Designing a minibinder against a RelE/ParE family toxin

A phenylalanine on one of the target's helices offers its aromatic ring to the binder, in a site that also holds two arginines and a loop running through histidine, glutamine and alanine. The target is a RelE/ParE family toxin from a type II toxin-antitoxin system of an uncultured Sphingomonas species, and the sequence here may be just one domain of it. Every structure and binding outcome below is a computational prediction; nothing has been measured.

Target sequence: MLRFRTSEAAKADIRDIERYSRSAFGARAAGEYLRGLRGVFDRIVERPLAGAVVRQFADDLRSVGYRAHRIYYRIEGAEDLVVIRVLHQAQDAASILSDPQ

Starting design, a 92-residue minibinder: MLKLLKILKEKGEKDIFEKLKKLVEKAEESFDSSEIIKEFKEIIKENFPELFENEEDEEKAAKKLFRDFSNFASIFGIKDYEEAVEKFKELQ

In silico complex, binder last:
Amino acid sequence: MLRFRTSEAAKADIRDIERYSRSAFGARAAGEYLRGLRGVFDRIVERPLAGAVVRQFADDLRSVGYRAHRIYYRIEGAEDLVVIRVLHQAQDAASILSDPQ
Amino acid sequence: MLKLLKILKEKGEKDIFEKLKKLVEKAEESFDSSEIIKEFKEIIKENFPELFENEEDEEKAAKKLFRDFSNFASIFGIKDYEEAVEKFKELQ
Repeated sequence: MLRFRTSEAAKADIRDIERYSRSAFGARAAGEYLRGLRGVFDRIVERPLAGAVVRQFADDLRSVGYRAHRIYYRIEGAEDLVVIRVLHQAQDAASILSDPQ
Repeated sequence: MLKLLKILKEKGEKDIFEKLKKLVEKAEESFDSSEIIKEFKEIIKENFPELFENEEDEEKAAKKLFRDFSNFASIFGIKDYEEAVEKFKELQ
């Protein structure tokens, strides 16, 4: 069983999504969106190899889409699944992820 | 965010709304949305060129419009044009 973790950057991404969604569409819509996002995290932990490999990087980075966003994650060592970023589909993910962070 | 939605509501452009929504749904399938955003931009330029009239950087403007429409359709959760009109009133 892999241990689920989020990077500091991914934590900030999630906070920004919650804040924007609540401000633009209200607490109910934001809550529903974030609950769905957490559900995707659960599915990734259950099937960590199901996400698409992001071939632009030397490490084993994978991604899964969730509505307006895309979740970038990798397996670190034998035990950890780490969500690296949660980016909007309009963002330039290749540019953002190519900067070693 | 509101300019494109306002125009779509005022002009009653259901077919264009549905085309744009399909592009947002297609963008969910991969990490690279660049070709989809380009197609989104072309549909907007062809039908609503006024949205680009004072834009120095049309690519940046198109990306912002795509982001705003995607957020409306996906975060607020819009299934079709009729629901979009109703929920846009809620944002007013």

Each variant is made from the best design so far, called the baseline, and compared with it. Mutations are always in the binder.

1. Q: I'm tempted to drop the Met1Arg and Phe66Leu variant. Would that mean missing a better binder? A: No, drop it; predicted binding declines sharply. In the baseline, Met1 rests against target Phe25, and Phe66 lies on target Gln89 and Ala90. The variant cannot be placed reliably on the target, so there are no new contacts to read, and neither mutation can be blamed alone.

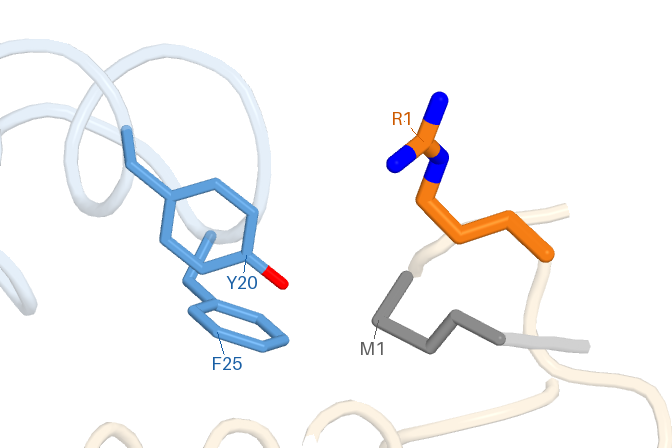
Met1Arg near target Tyr20 and Phe25, with the variant laid onto the baseline's pose, the old side chain in gray, the new one in orange and target residues in blue. Here and below, any dashes link polar atoms that lie close in one sampled model; some don't hold up in repeat predictions, and the text doesn't count them.

2. Q: Up, down or flat: how does Ile37Asn affect binding? A: Far down, in the prediction. Ile37, in the binder's third helix, only grazes target Ala90, yet with asparagine there the model finds no dependable bound arrangement. So small a contact hardly explains the loss. Perhaps a polar side chain disturbs the binder's own hydrophobic packing.

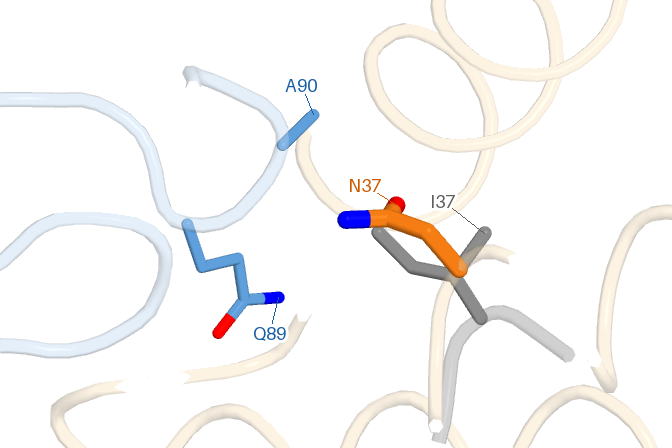
Ile37Asn beside target Gln89 and Ala90.

3. Q: Does the Leu91Met variant bind less well than the baseline? A: Yes, it is predicted to bind less well. Both side chains reach target Phe25 from near the end of the binder, but elsewhere binder Ile75 loses touch with target Tyr20. Flexible methionine may support the surrounding hydrophobic cluster less firmly than branched leucine does.

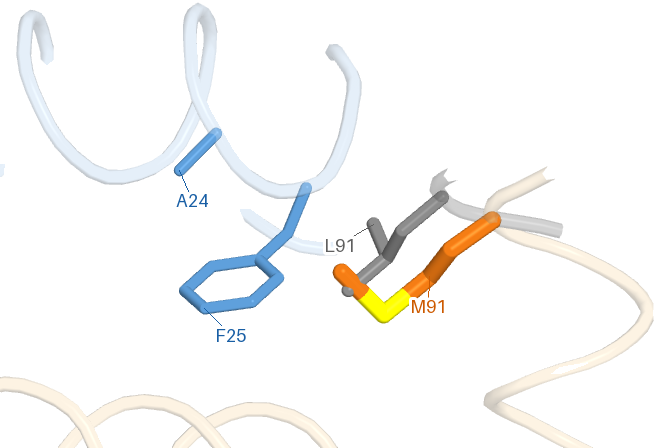
Leu91Met with target Ala24 and Phe25.

4. Q: Does Ile75Val improve recognition of the target? A: No, modelled recognition worsens. From the binder's fourth helix, Ile75 nestles among target Tyr20, Ser21, Phe25 and Tyr33. Valine, one carbon smaller, keeps the last two and picks up target Ala29 but gives up the first two. It probably fills this patch less well, and gains elsewhere, including a hydrogen bond from binder Asp68 to target Tyr20, do not compensate.

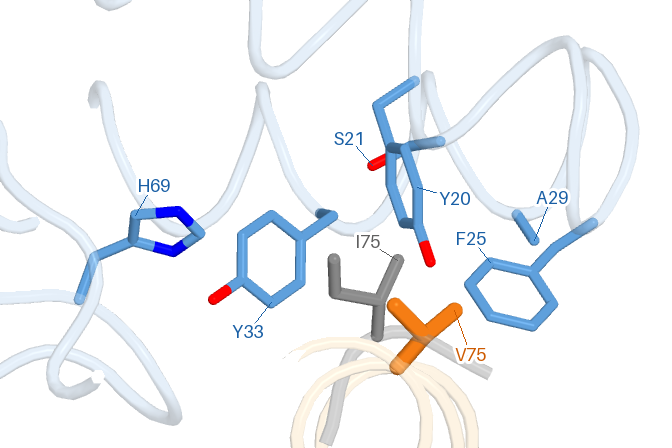
Ile75Val among target Tyr20, Ser21, Phe25, Ala29 and Tyr33.

5. Q: What does Arg67Asn do to target engagement? A: Weaker engagement is predicted. The binder's Arg67 lies along target His88 and Ala90. Asparagine stays against the histidine and even forms a hydrogen bond with it, but no longer reaches the alanine. Arginine's length or charge seems to be worth more here than the added bond.

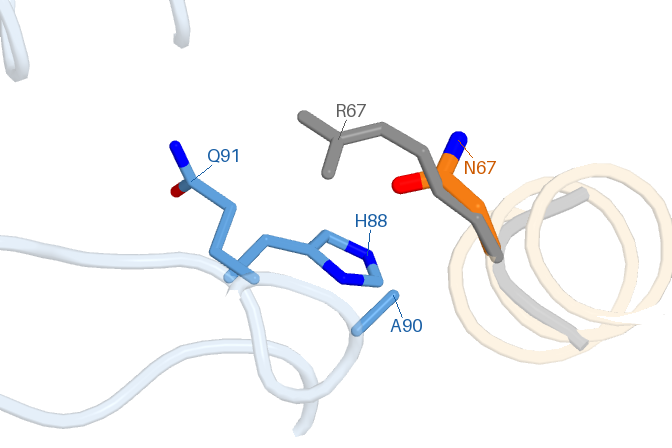
Arg67Asn with target His88, Ala90 and Gln91.

6. Q: Would leaving Phe72Met out of the panel mean missing a better binder? A: No, leave it out; computed binding falls steeply. Binder Phe72 sits against target Phe25, whereas methionine scarcely meets it. Two aromatic rings can share a broad, rigid nonpolar surface, and losing that pairing is the likely cause.

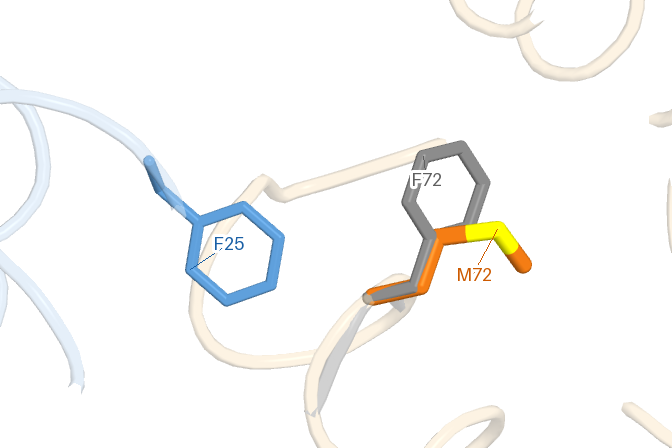
Phe72Met next to target Phe25.

7. Q: Up, down or flat: how do Ser33Thr and Gly77Glu together affect binding? A: Up, as predicted by the model, and this variant becomes the baseline. Thr33 keeps serine's hydrogen bond to the backbone of target Gln89 and, with an extra methyl group, also presses against that residue. Gly77 hardly reaches target Arg67, while Glu77 lies against it and forms a salt bridge. Binder Leu2 and Leu5 also join the cluster around target Phe25, although hydrogen bonds to target Arg70 and Tyr20 and a contact with target Tyr72 are lost. Either loop mutation could help, and this variant cannot divide the credit.

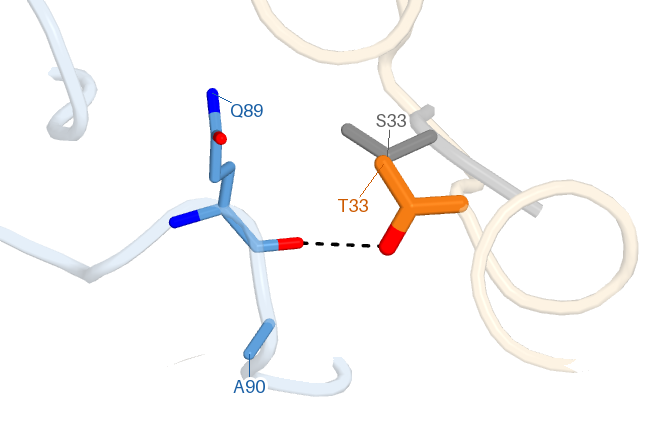
Ser33Thr beside target Gln89 and Ala90.

8. Q: Does Glu77Lys bind less well than the new baseline? A: Yes, it is expected to bind less well. Lysine still touches target Arg67, but the salt bridge gives way to two positive charges close together. Repulsion is the natural explanation, though binder Ser70 also switches its hydrogen bond from target Gln89 to His88.

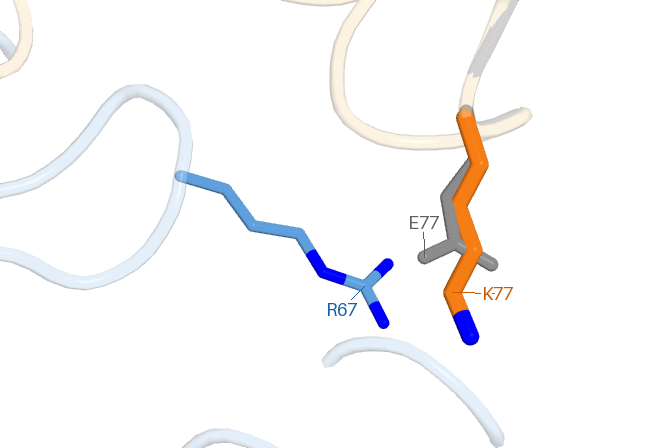
Glu77Lys with target Arg67.

9. Q: Do Lys63Tyr and Glu77Trp confer improved recognition? A: No, predicted recognition worsens. Tyr63, like the lysine it replaces, only brushes target Ala90. Trp77 leans on target Arg67 but has no charge with which to keep the salt bridge. That fits a preference for an acid at binder position 77, although the tyrosine may share the blame.

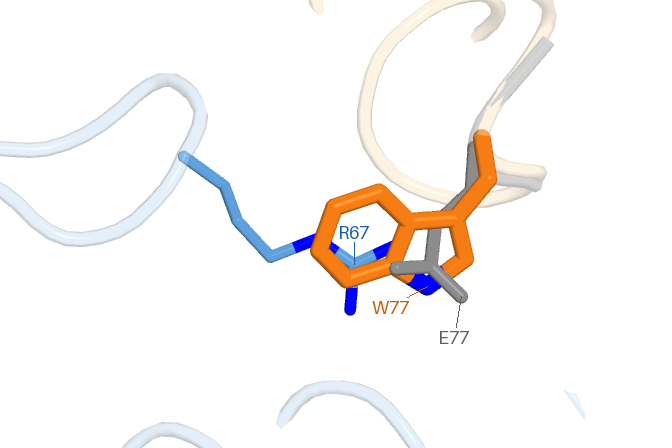
Glu77Trp with target Arg67.

10. Q: What consequence should we expect from Phe66Trp for target engagement? A: Much weaker engagement, according to the model. Phe66 covers target Gln89 and Ala90, while tryptophan keeps only the alanine. Binder Ser70 also loses its hydrogen bond to target Gln89, and binder Leu5 leaves target Phe25. The double ring may be too bulky to let the fourth helix settle against the target's loop.

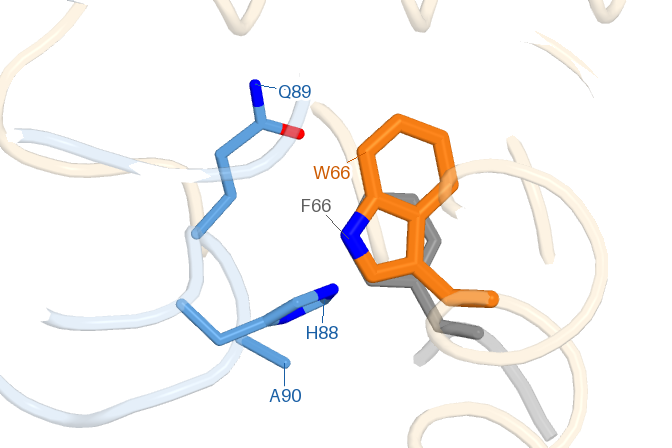
Phe66Trp near target His88, Gln89 and Ala90.

11. Q: I'm tempted to drop Lys63Arg. Would I miss a better binder? A: Yes, keep it; it is predicted to bind better and becomes the baseline. Lysine makes only glancing contact with target Ala90, whereas arginine forms a hydrogen bond to that residue's backbone. Its longer reach and several hydrogen bond donors suit a backbone carbonyl, which apparently outweighs a lost contact between binder Leu2 and target Ala24.

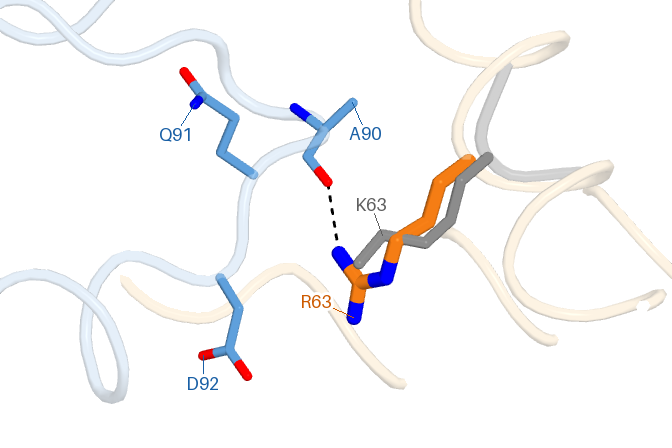
Lys63Arg with target Ala90, Gln91 and Asp92.

12. Q: Up, down or flat: what does Phe66Met do to binding? A: About flat in the prediction, so the baseline keeps Phe66. Methionine preserves the contacts with both target Gln89 and Ala90, while binder Phe31 shifts among its neighbors. An aromatic ring seems unnecessary at position 66, provided a nonpolar side chain fits the loop. The earlier leucine came with a second mutation, so its fit remains unknown.

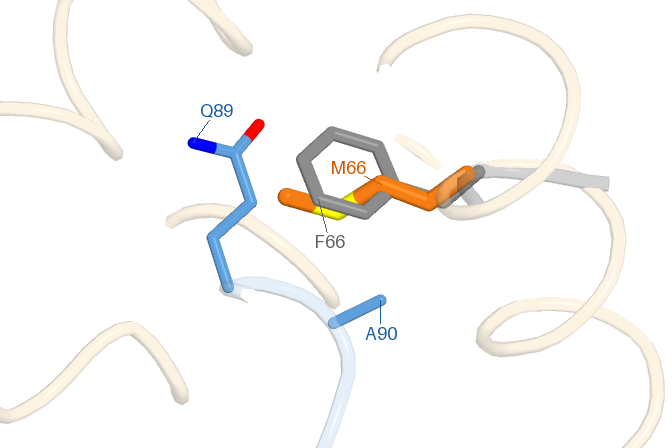
Phe66Met beside target Gln89 and Ala90.

13. Q: Does the variant with Phe31Leu and Phe76His bind less well than the baseline? A: Yes, its computed binding is weaker. Leu31 keeps target Val54 and Arg70 but loses Phe57. His76 keeps target Phe25 but loses Ala29, and binder Leu2 slips off target Phe25. Both mutations reduce nonpolar surface, a plausible cost that cannot be assigned to either alone.

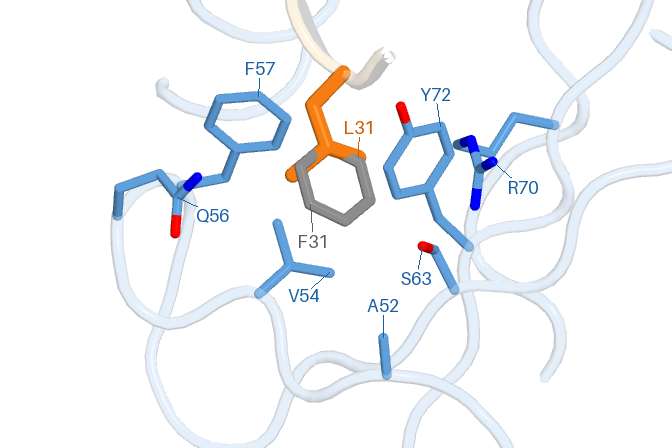
Phe31Leu among target Val54, Gln56, Phe57, Arg70 and Tyr72.

14. Q: Does Phe31Pro improve recognition of the target? A: No, recognition is predicted to worsen. Proline holds on to target Val54 but gives up phenylalanine's contacts with target Phe57 and Arg70. The binder's loop gains backbone hydrogen bonds to target Arg70 and Tyr72, yet binder Leu2 and Leu5 leave target Phe25, and binder Arg67 leaves target Tyr20. The extra bonds seem not to repay the lost packing.

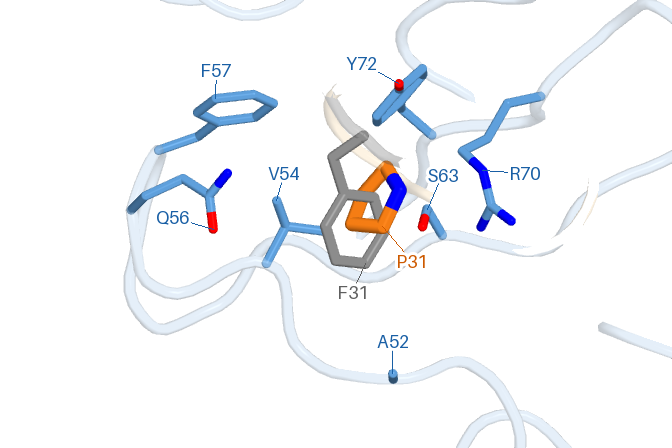
Phe31Pro among target Val54, Gln56, Phe57, Arg70 and Tyr72.

15. Q: What is the likely consequence of Arg67Tyr for target engagement? A: Modelled engagement weakens. In this baseline, binder Arg67 touches target Tyr20 and His88. Tyrosine keeps both and adds target Ala90, so the local contacts do not explain the decline. Farther away, binder Leu2 and Leu5 again part from target Phe25 and binder Phe31 shifts, hinting at a less favorable overall fit.

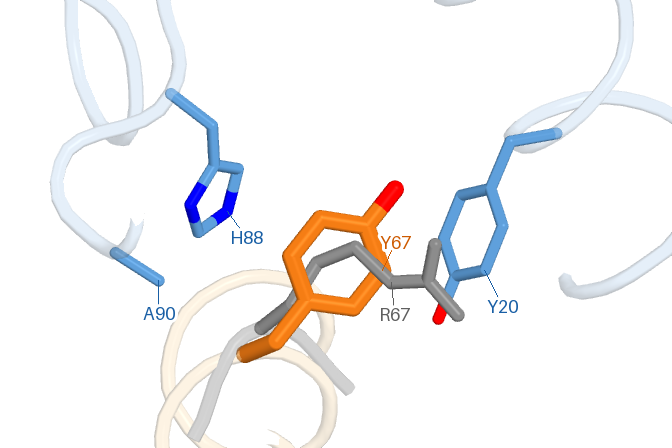
Arg67Tyr with target Tyr20, His88 and Ala90.

16. Q: Would dropping Asn71Ser from the panel mean missing a better binder? A: Yes, keep it; predicted binding improves, and it becomes the baseline. Like asparagine, serine sits against target Tyr20 and Phe25 and forms a hydrogen bond with target His88. The unchanged contacts offer no explanation, though a smaller side chain might make the same bond with less crowding.

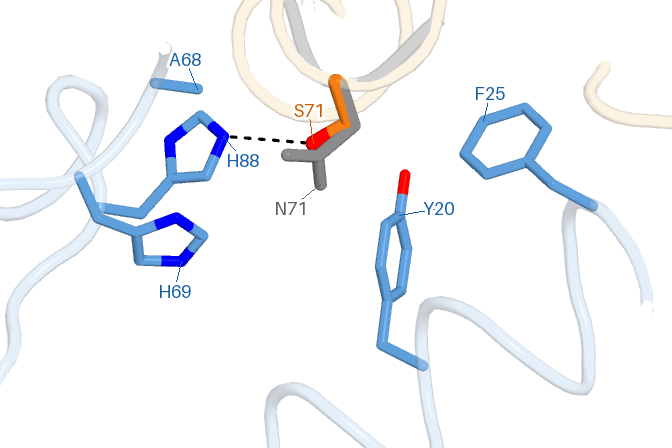
Asn71Ser near target Tyr20, Phe25 and His88.

17. Q: Up, down or flat: how do Glu28Gly and Ser74Val affect binding? A: Down, by the model's estimate. Glu28 makes a backbone hydrogen bond with target Arg70, while glycine merely skims target Arg70 and Gln89. Val74 retains serine's backbone hydrogen bond with target Arg67 and its contacts with target Arg67 and Ala68. Elsewhere, binder Ser70 lets go of target Gln89, and binder Leu2 of target Phe25. Glycine may loosen the second helix, or valine may crowd the fourth; the two effects cannot be separated.

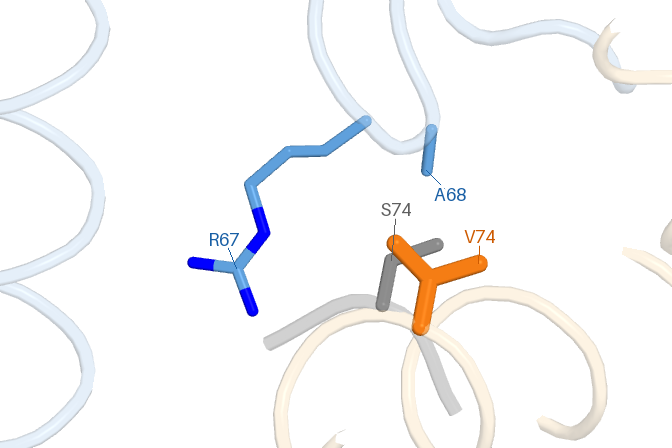
Ser74Val beside target Arg67 and Ala68.

The best design overall is variant 16, which carries Ser33Thr, Lys63Arg, Asn71Ser and Gly77Glu. It is predicted to bind far better than the starting design, and its interface is modelled with confidence.

Final sequence: MLKLLKILKEKGEKDIFEKLKKLVEKAEESFDTSEIIKEFKEIIKENFPELFENEEDEEKAARKLFRDFSSFASIFEIKDYEEAVEKFKELQ

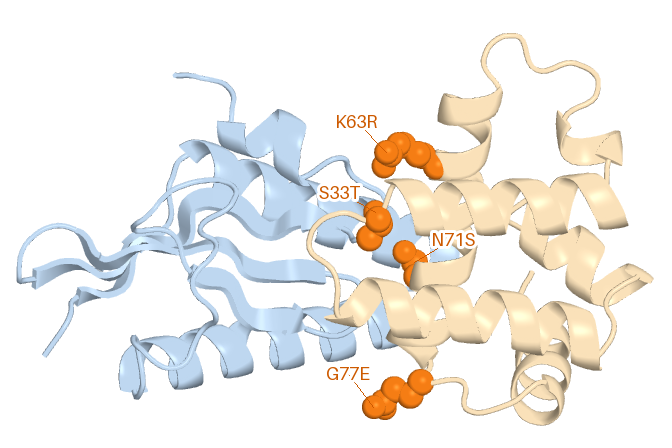
The whole final complex, with the target in pale blue, the binder in pale orange and the side chains that differ from the start as orange spheres.

So what does this target want? The predictions favor a hydrophobic collar around target Phe25, built from binder Phe72, Ile75 and Phe76 and joined by Leu2 and Leu5. The ring at position 72 looks especially important, isoleucine is preferred to valine at 75, and leucine to methionine at 91. On a second patch, the predictions favor a large nonpolar side chain at binder position 31, where phenylalanine spans target Val54, Phe57 and Arg70.

Along the target's loop from His88 to Ala90, they favor close fit combined with hydrogen bonds. The binder's small hydroxyl residues Thr33, Ser70 and Ser71 supply these bonds, along with the long Arg63. Phenylalanine or methionine suits binder position 66, arginine fares best of the residues tried at 67, and Ile37 is worth keeping despite its modest contact. Opposite target Arg67, the favored residue at binder position 77 is a negatively charged glutamate.

The predictions argue against a positive charge at binder position 77, tryptophan's bulk at 66, a polar residue at 37 and any thinning of the hydrophobic collar. They also suggest caution about trading away packing for a new hydrogen bond.